The target was the gamma-soluble NSF attachment protein of Mesangiospermae.

Target sequence: MASSSADPEKLMAKADKLTKLSFTRWNADWKSATALYEQAAIAYRFRKDNEKAKDAFEKASKGQEMISSPWDAAKHMENAGALAKELGLWNEVSDFYRRASEFYRECGRSQPASDALAKGASALEDKAPEEATKLYDDACTLLEEDGKEQMAFDLYRAAASLYVKLEKVLGCRCIPFKTWFSC

Starting nanobody, numbered sequentially along the chain: QVQLQESGGGLVQAGDSLRLSCAASGRTFSIKGMGWFRQAPGKEREFVAASDEDEIYADSVKGRFTISRNNAKNTVYLQMNSLKPEDTAVYYCVALALDRIRGSSVPYSVLYWGQGTQVTVSS

The predicted pose of the binder on its target:
Amino acid sequence: MASSSADPEKLMAKADKLTKLSFTRWNADWKSATALYEQAAIAYRFRKDNEKAKDAFEKASKGQEMISSPWDAAKHMENAGALAKELGLWNEVSDFYRRASEFYRECGRSQPASDALAKGASALEDKAPEEATKLYDDACTLLEEDGKEQMAFDLYRAAASLYVKLEKVLGCRCIPFKTWFSC
Amino acid sequence: QVQLQESGGGLVQAGDSLRLSCAASGRTFSIKGMGWFRQAPGKEREFVAASDEDEIYADSVKGRFTISRNNAKNTVYLQMNSLKPEDTAVYYCVALALDRIRGSSVPYSVLYWGQGTQVTVSS
């Protein structure tokens, strides 16, 4: 148990000890460790230590996965993704939001899974616009495959402005002509 | 992922010897140690022996069992001498690994388990 003024480094160390396996300790206490990782993540974020907060949310997400709580695992992945954006770690932004989407799909929820991909795409628009379009395509495809065509169409329409922005920046007329009409 | 393939189990008489083998495949670079657990009928799974930085034995097998490891082949061996009826169990190979969360440098530890091989010691 951590005190109300607990040092997040001590919380992380205690949680890491609870999950370190050996041949004499072959069962991790993920339930206890996850609670400590979550407390550490909040404390690091309050302190504006974005790199350590991101790492703590990643470990909290792993812990929620290990205790069969994919909804909370996804939430922690989204928090890690937002911190990765603040850190300029664009590959991690993409990976974390894709993993959040995968966890939401395990919950049987296509709309939260699509929303997670769209959040990742939005975070990437300025610095990684090609990857952003891939995430938007995947979000739409996921909704279409689940029979939610109206939602996929609405998302596609909202994402079309990115293709227009890219065309303006590139000055190229190779982009599909339907995006041209959305100006 | 790490996959484990055991061999060498069987039926023997008290006082006999057996040698178990276990080969690891897949992402074997992440393996930090290998070992053996066993589970007798109606009992919980228990530690037998392991080789990581050191060789570690359960008290009940110390002096009778010898673990060895070929790191180049990612293979662990268990030489079981002076077998007793109470050694009868399913023997599981286990690998301790340090894996990483995809897309990050954050590590976590994990145990991979084999399918098990039966050892039966008759009196």

All structures and outcomes described here were computed, and none was measured experimentally.

The first step, G33F in the binder's CDR1, gave a complex predicted to bind less tightly than the baseline, the best design so far. The glycine had only grazed target F23. With an aromatic ring in its place, no reliable pose emerged, perhaps because the position needed glycine's small size or flexible backbone.

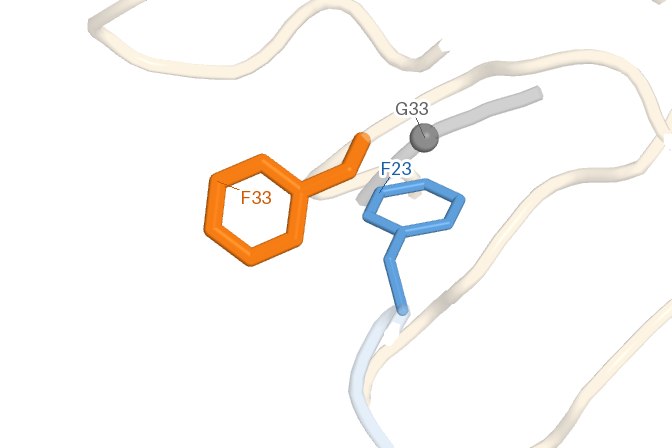
G33F beside target F23, with the old residue gray, the new one orange and the target blue. Throughout, dashed lines are the polar contacts of just the one model drawn; some don't hold up in repeat predictions, and the text doesn't count them.

Relative to the baseline, V94A+L111M in CDR3 was predicted to bind far better, and both swaps were carried forward. Alanine largely withdrew from target F23, while the flexible methionine took up contact with that ring, leaving target L21 but keeping W26. Binder S109 gained target K20 but lost a hydrogen bond to the T19 backbone, and binder S104 left target F96. Repacking around F23 may have helped, though neither swap was tested alone.

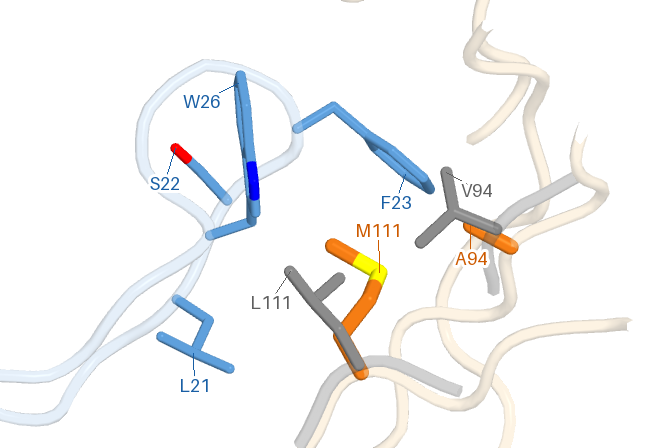
V94A+L111M with target L21, S22, F23 and W26.

With I101R+G103L in CDR3, predicted engagement with the target faded. Isoleucine had lain against target K62, whereas arginine, possibly repelled by that lysine, found no stable partner. Leucine, like the glycine before it, merely brushed the target.

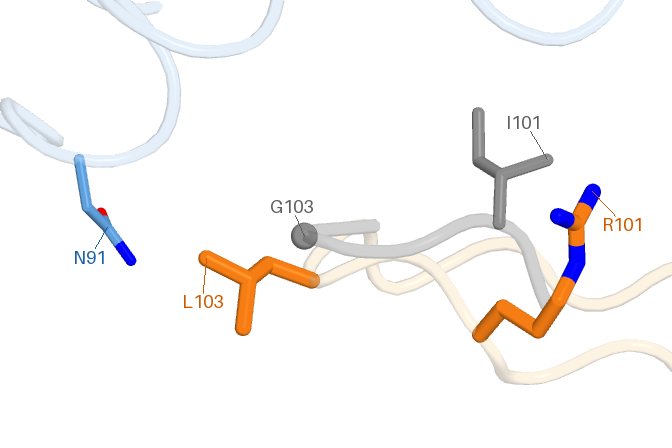
I101R+G103L near target N91, with the old binder laid onto the new pose.

The complex with E55I, a CDR2 swap, was predicted to bind far less tightly than the baseline. The glutamate had made no lasting target contact, yet the variant could not be placed with confidence. The contacts offered no explanation.

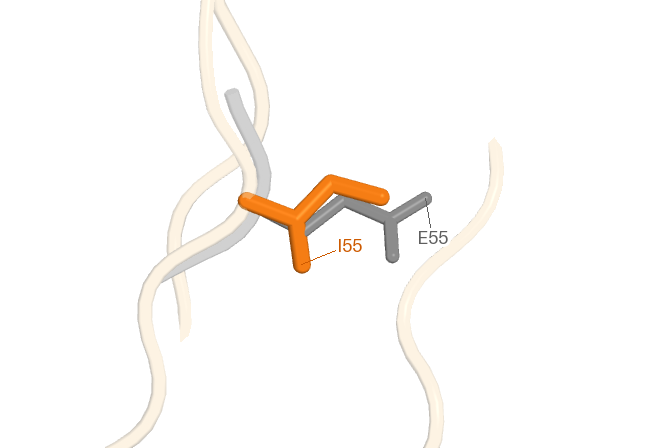
E55I laid onto the earlier pose, with no target residue close enough to draw.

Compared with the baseline, G103L+M111I was expected to bind far worse. Leucine made no stable contact, and isoleucine exchanged target F23 for L21 while keeping W26. Binder S104 also lost its hydrogen bond to target E58. The branched isoleucine may have lacked methionine's reach toward F23, although G103L could also have contributed.

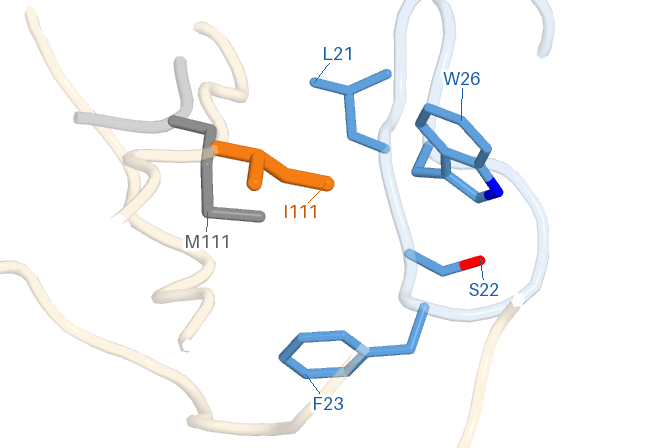
M111I with target L21, S22, F23 and W26.

The modelled engagement of G33I+Y108W fell sharply. One swap again put bulk beside target F23, and the other enlarged a CDR3 tyrosine that had rested on target K62. No credible pose remained to show which mattered more.

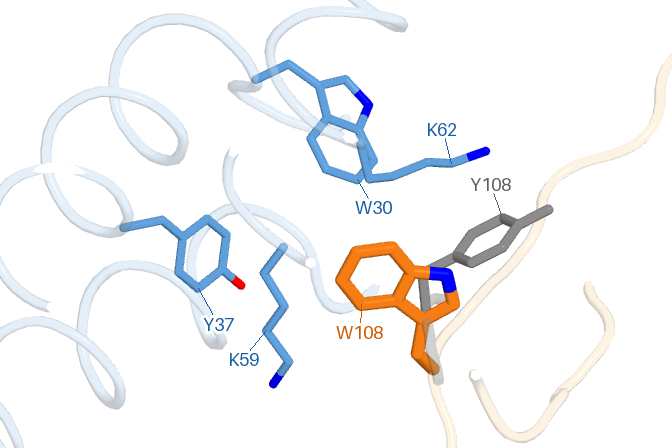
Y108W with target W30, Y37, K59 and K62.

The S104A+V106T complex was expected to bind less tightly than the baseline. In this stretch of CDR3, alanine removed the hydroxyl that had hydrogen-bonded to target E58. Valine had nestled against target D55, E58 and K59, but the more polar threonine only skimmed K59. Both swaps thus loosened contact with the same helix.

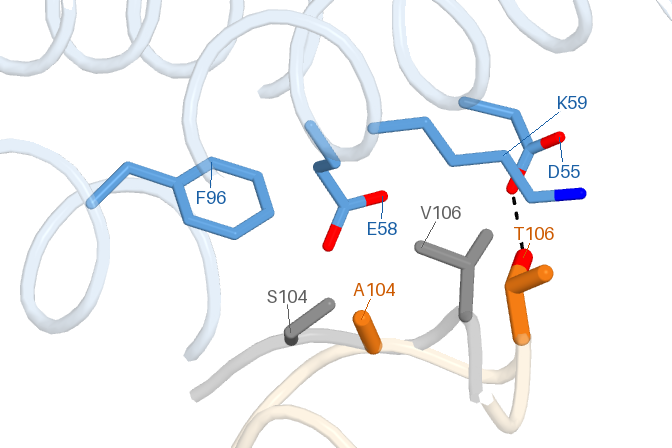
S104A+V106T with target D55, E58, K59 and F96.

Relative to the baseline, G33S was predicted to bind worse, although serine made fuller contact with target F23 than glycine had. That even a small side chain was unfavorable suggested a need for glycine itself, perhaps for its backbone freedom.

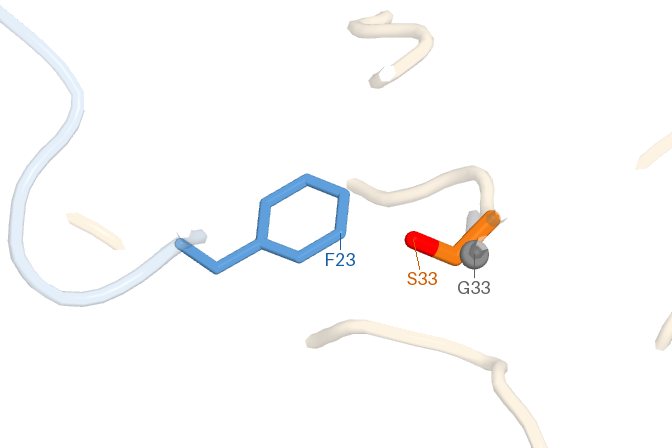
G33S beside target F23.

With I101V, computed engagement dropped steeply. Isoleucine had leaned on target K62, and removing one methylene group left no dependable pose. Together with the earlier arginine variant, this suggested that the position needed a nonpolar side chain long enough to meet the lysine's hydrocarbon stem.

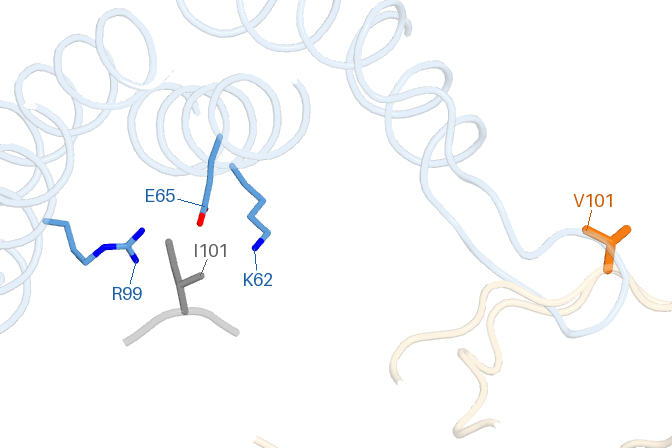
I101V laid onto the earlier pose, with target K62, E65 and R99.

The G33W+L96I complex was predicted to bind far less tightly than the baseline. Tryptophan settled against target F23, but isoleucine in CDR3 traded that ring for target S22 while keeping L21. Binder M111 also lost F23, and binder S109 lost both target K20 and its hydrogen bond to the L21 backbone. One new aromatic contact apparently could not offset the wider disruption.

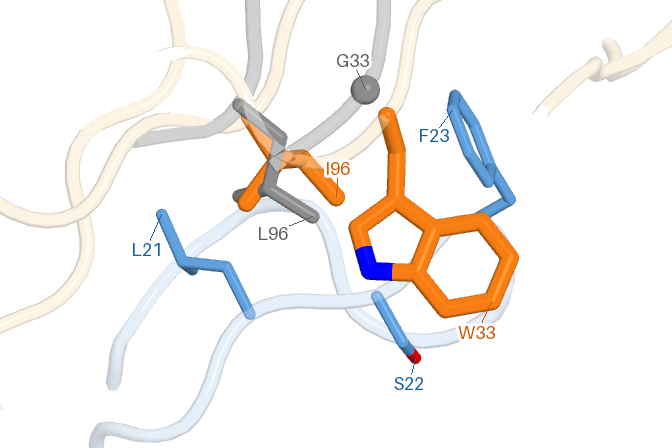
G33W+L96I with target L21, S22 and F23.

Against the baseline, L96M+S105E in CDR3 was expected to bind worse. Methionine preserved contact with target L21 and F23 and added S22. Serine had lightly touched target K54, D55, E58 and E92, a mostly acidic group that may have repelled the glutamate, which made no lasting contact. Binder S104 regained target F96, while binder S109 lost target K20.

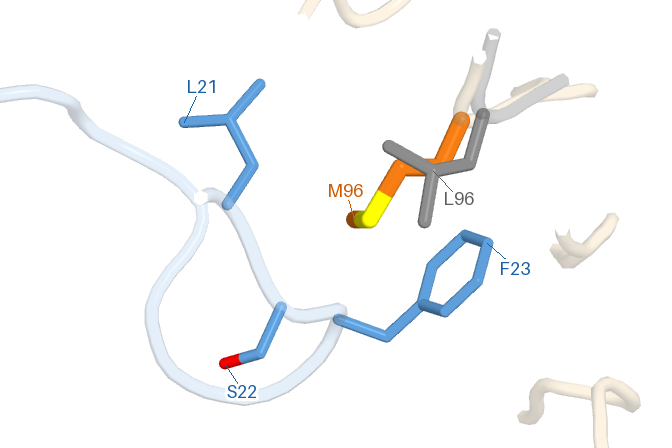
L96M with target L21, S22 and F23.

The L96F variant's engagement was predicted to weaken greatly. Leucine had fitted against target L21 and F23, whereas phenylalanine yielded no trustworthy pose. Since both side chains are hydrophobic, the larger, rigid ring was the plausible difficulty.

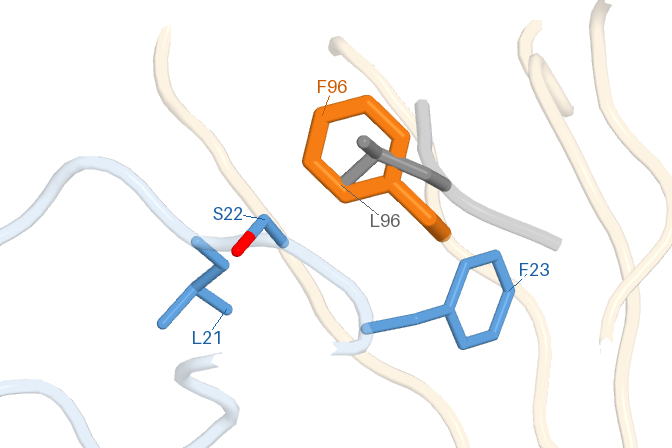
L96F with target L21, S22 and F23.

The S104E+S109V complex was modelled as binding far less tightly than the baseline, and its pose was unresolved. Both CDR3 serines had formed hydrogen bonds, S104 to target E58 and S109 to the target L21 backbone. Glutamate would have faced a like charge, and valine had no hydroxyl to offer, so either swap could have been responsible.

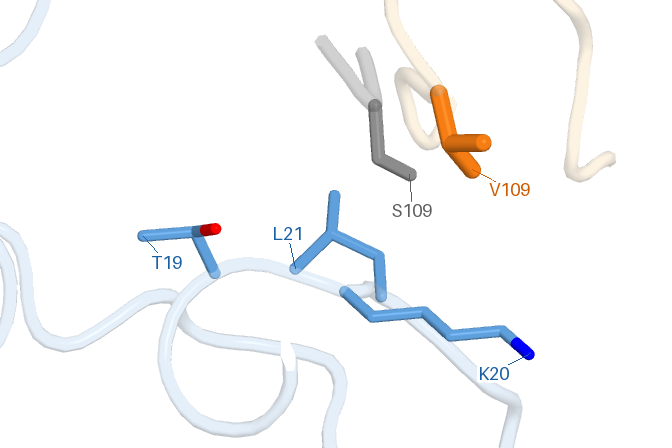
S109V with target T19, K20 and L21.

Relative to the baseline, S105H+M111Y was predicted to bind far worse. Rings replaced a serine at the edge of the target's acidic group and the methionine lying on target F23 and W26. Crowding was possible at either site, but the pose was too uncertain to tell.

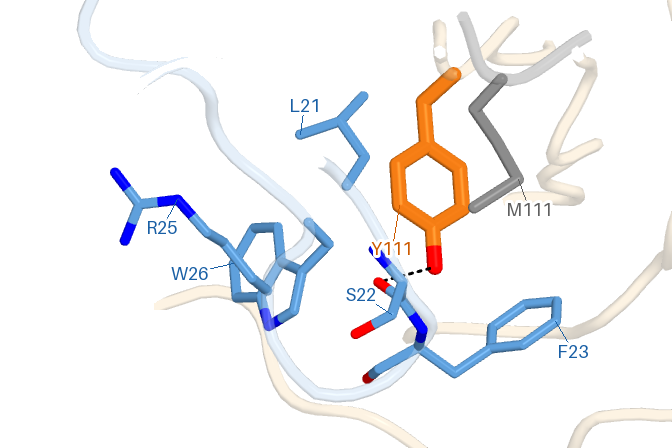
M111Y with target L21, S22, F23, R25 and W26.

With R100P in CDR3, predicted engagement intensified greatly, and this variant became the baseline. Neither arginine nor proline held a target contact, but nearby binder residues gained some: I101 with target K59, R102 with target R99, and S104 with target F96. Proline restricts the backbone and may have held the loop in a suitable shape, though removing the positive charge could also have helped.

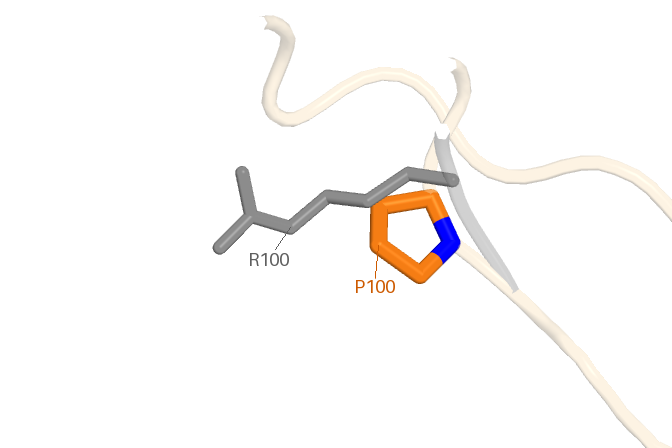
R100P, with no target residue close enough to draw.

The D52G+L96R complex was predicted to bind far less tightly than the new baseline, with no convincing pose. The CDR2 aspartate had only skirted target F23, whereas the leucine had sat against both target L21 and F23. A charge in that hydrophobic site was a plausible cause, although the swaps were not separated.

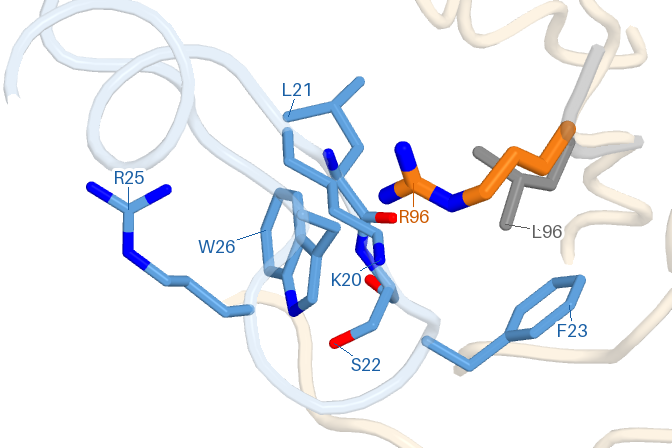
L96R laid onto the earlier pose, with target K20, L21, S22, F23, R25 and W26.

Compared with the baseline, R102T+V106S was expected to bind far worse. Threonine stayed against target R99, made a backbone hydrogen bond with it and removed the like-charge pairing, but gave up arginine's salt bridge to target E102. Serine retained only a faint touch on target K59. Binder I101 also lost target E58 and K59, and binder S104 lost target F96, suggesting that the loop had loosened more widely.

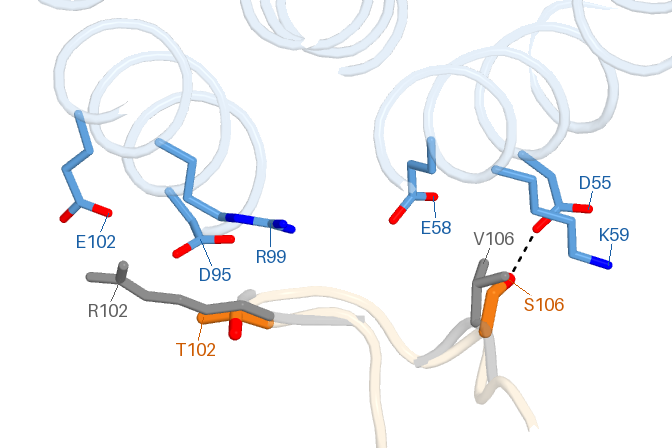
R102T+V106S with target D55, E58, K59, D95, R99 and E102.

The modelled engagement of E55I+V106L strengthened, and both swaps were kept. Binder residue 55 still made no stable contact, while leucine preserved valine's contacts with target D55, E58 and K59, perhaps covering their carbon stems more fully. Binder I101 lost target E58, and binder S104 lost target F96. E55I alone had fared much worse before P100 was present, so its effect may have depended on context, and neither swap could be credited separately.

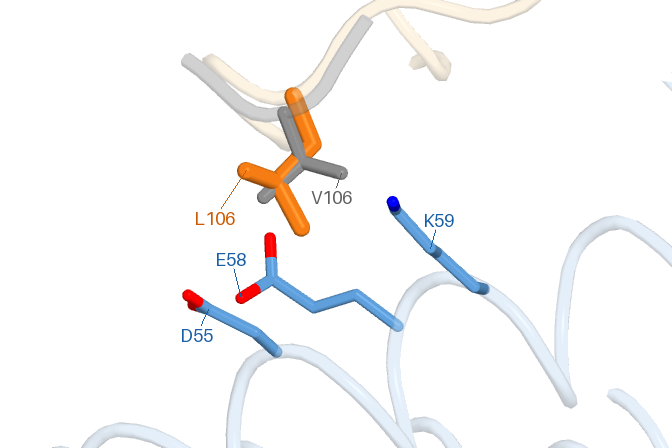
V106L with target D55, E58 and K59.

The best design overall therefore carried E55I+V94A+R100P+V106L+L111M. It had a confidently modelled interface and was predicted to bind far better than the starting nanobody.

Final sequence: QVQLQESGGGLVQAGDSLRLSCAASGRTFSIKGMGWFRQAPGKEREFVAASDEDIIYADSVKGRFTISRNNAKNTVYLQMNSLKPEDTAVYYCAALALDPIRGSSLPYSVMYWGQGTQVTVSS

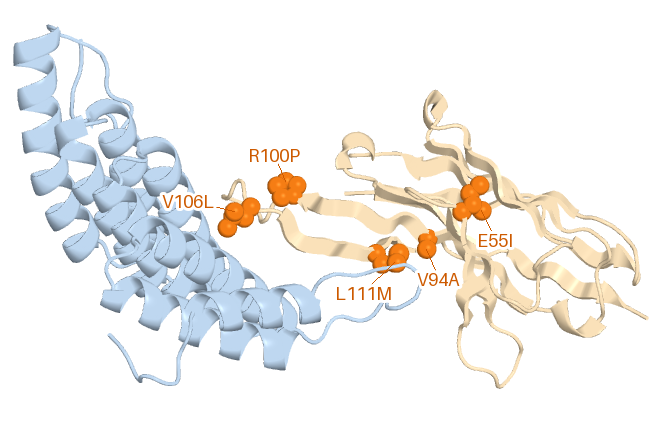
The final complex, with the target pale blue, the binder pale orange and the changed side chains as orange spheres.

Overall, the predictions favored a close hydrophobic fit around the target loop bearing L21, F23 and W26. Binder F37, F47, A50, L96 and M111 surrounded F23, while binder F37 and W113 met W26. Leucine was preferred at binder position 96, as was methionine at 111 in combination with alanine at 94. Binder S109 secured the same loop through a hydrogen bond to the L21 backbone.

On the target's charged helices, the predictions favored nonpolar contacts alongside specific polar ones. Binder I101 lay on target K59 and K62, and binder L106 on target D55, E58 and K59. Binder Y108 met target W30 and hydrogen-bonded to K62, binder S104 hydrogen-bonded to target E58, and binder R102 formed a salt bridge with target E102. Proline at binder position 100 helped without any lasting contact of its own.

The predictions disfavored replacing binder G33, enlarging L96 to a ring and shortening I101. On the less direct evidence of paired swaps, they also argued against charge at binder positions 96 and 101, bulk at 103, small polar residues at 106, acids at 104 or 105, and loss of the S104 and S109 hydroxyls or the R102 salt bridge.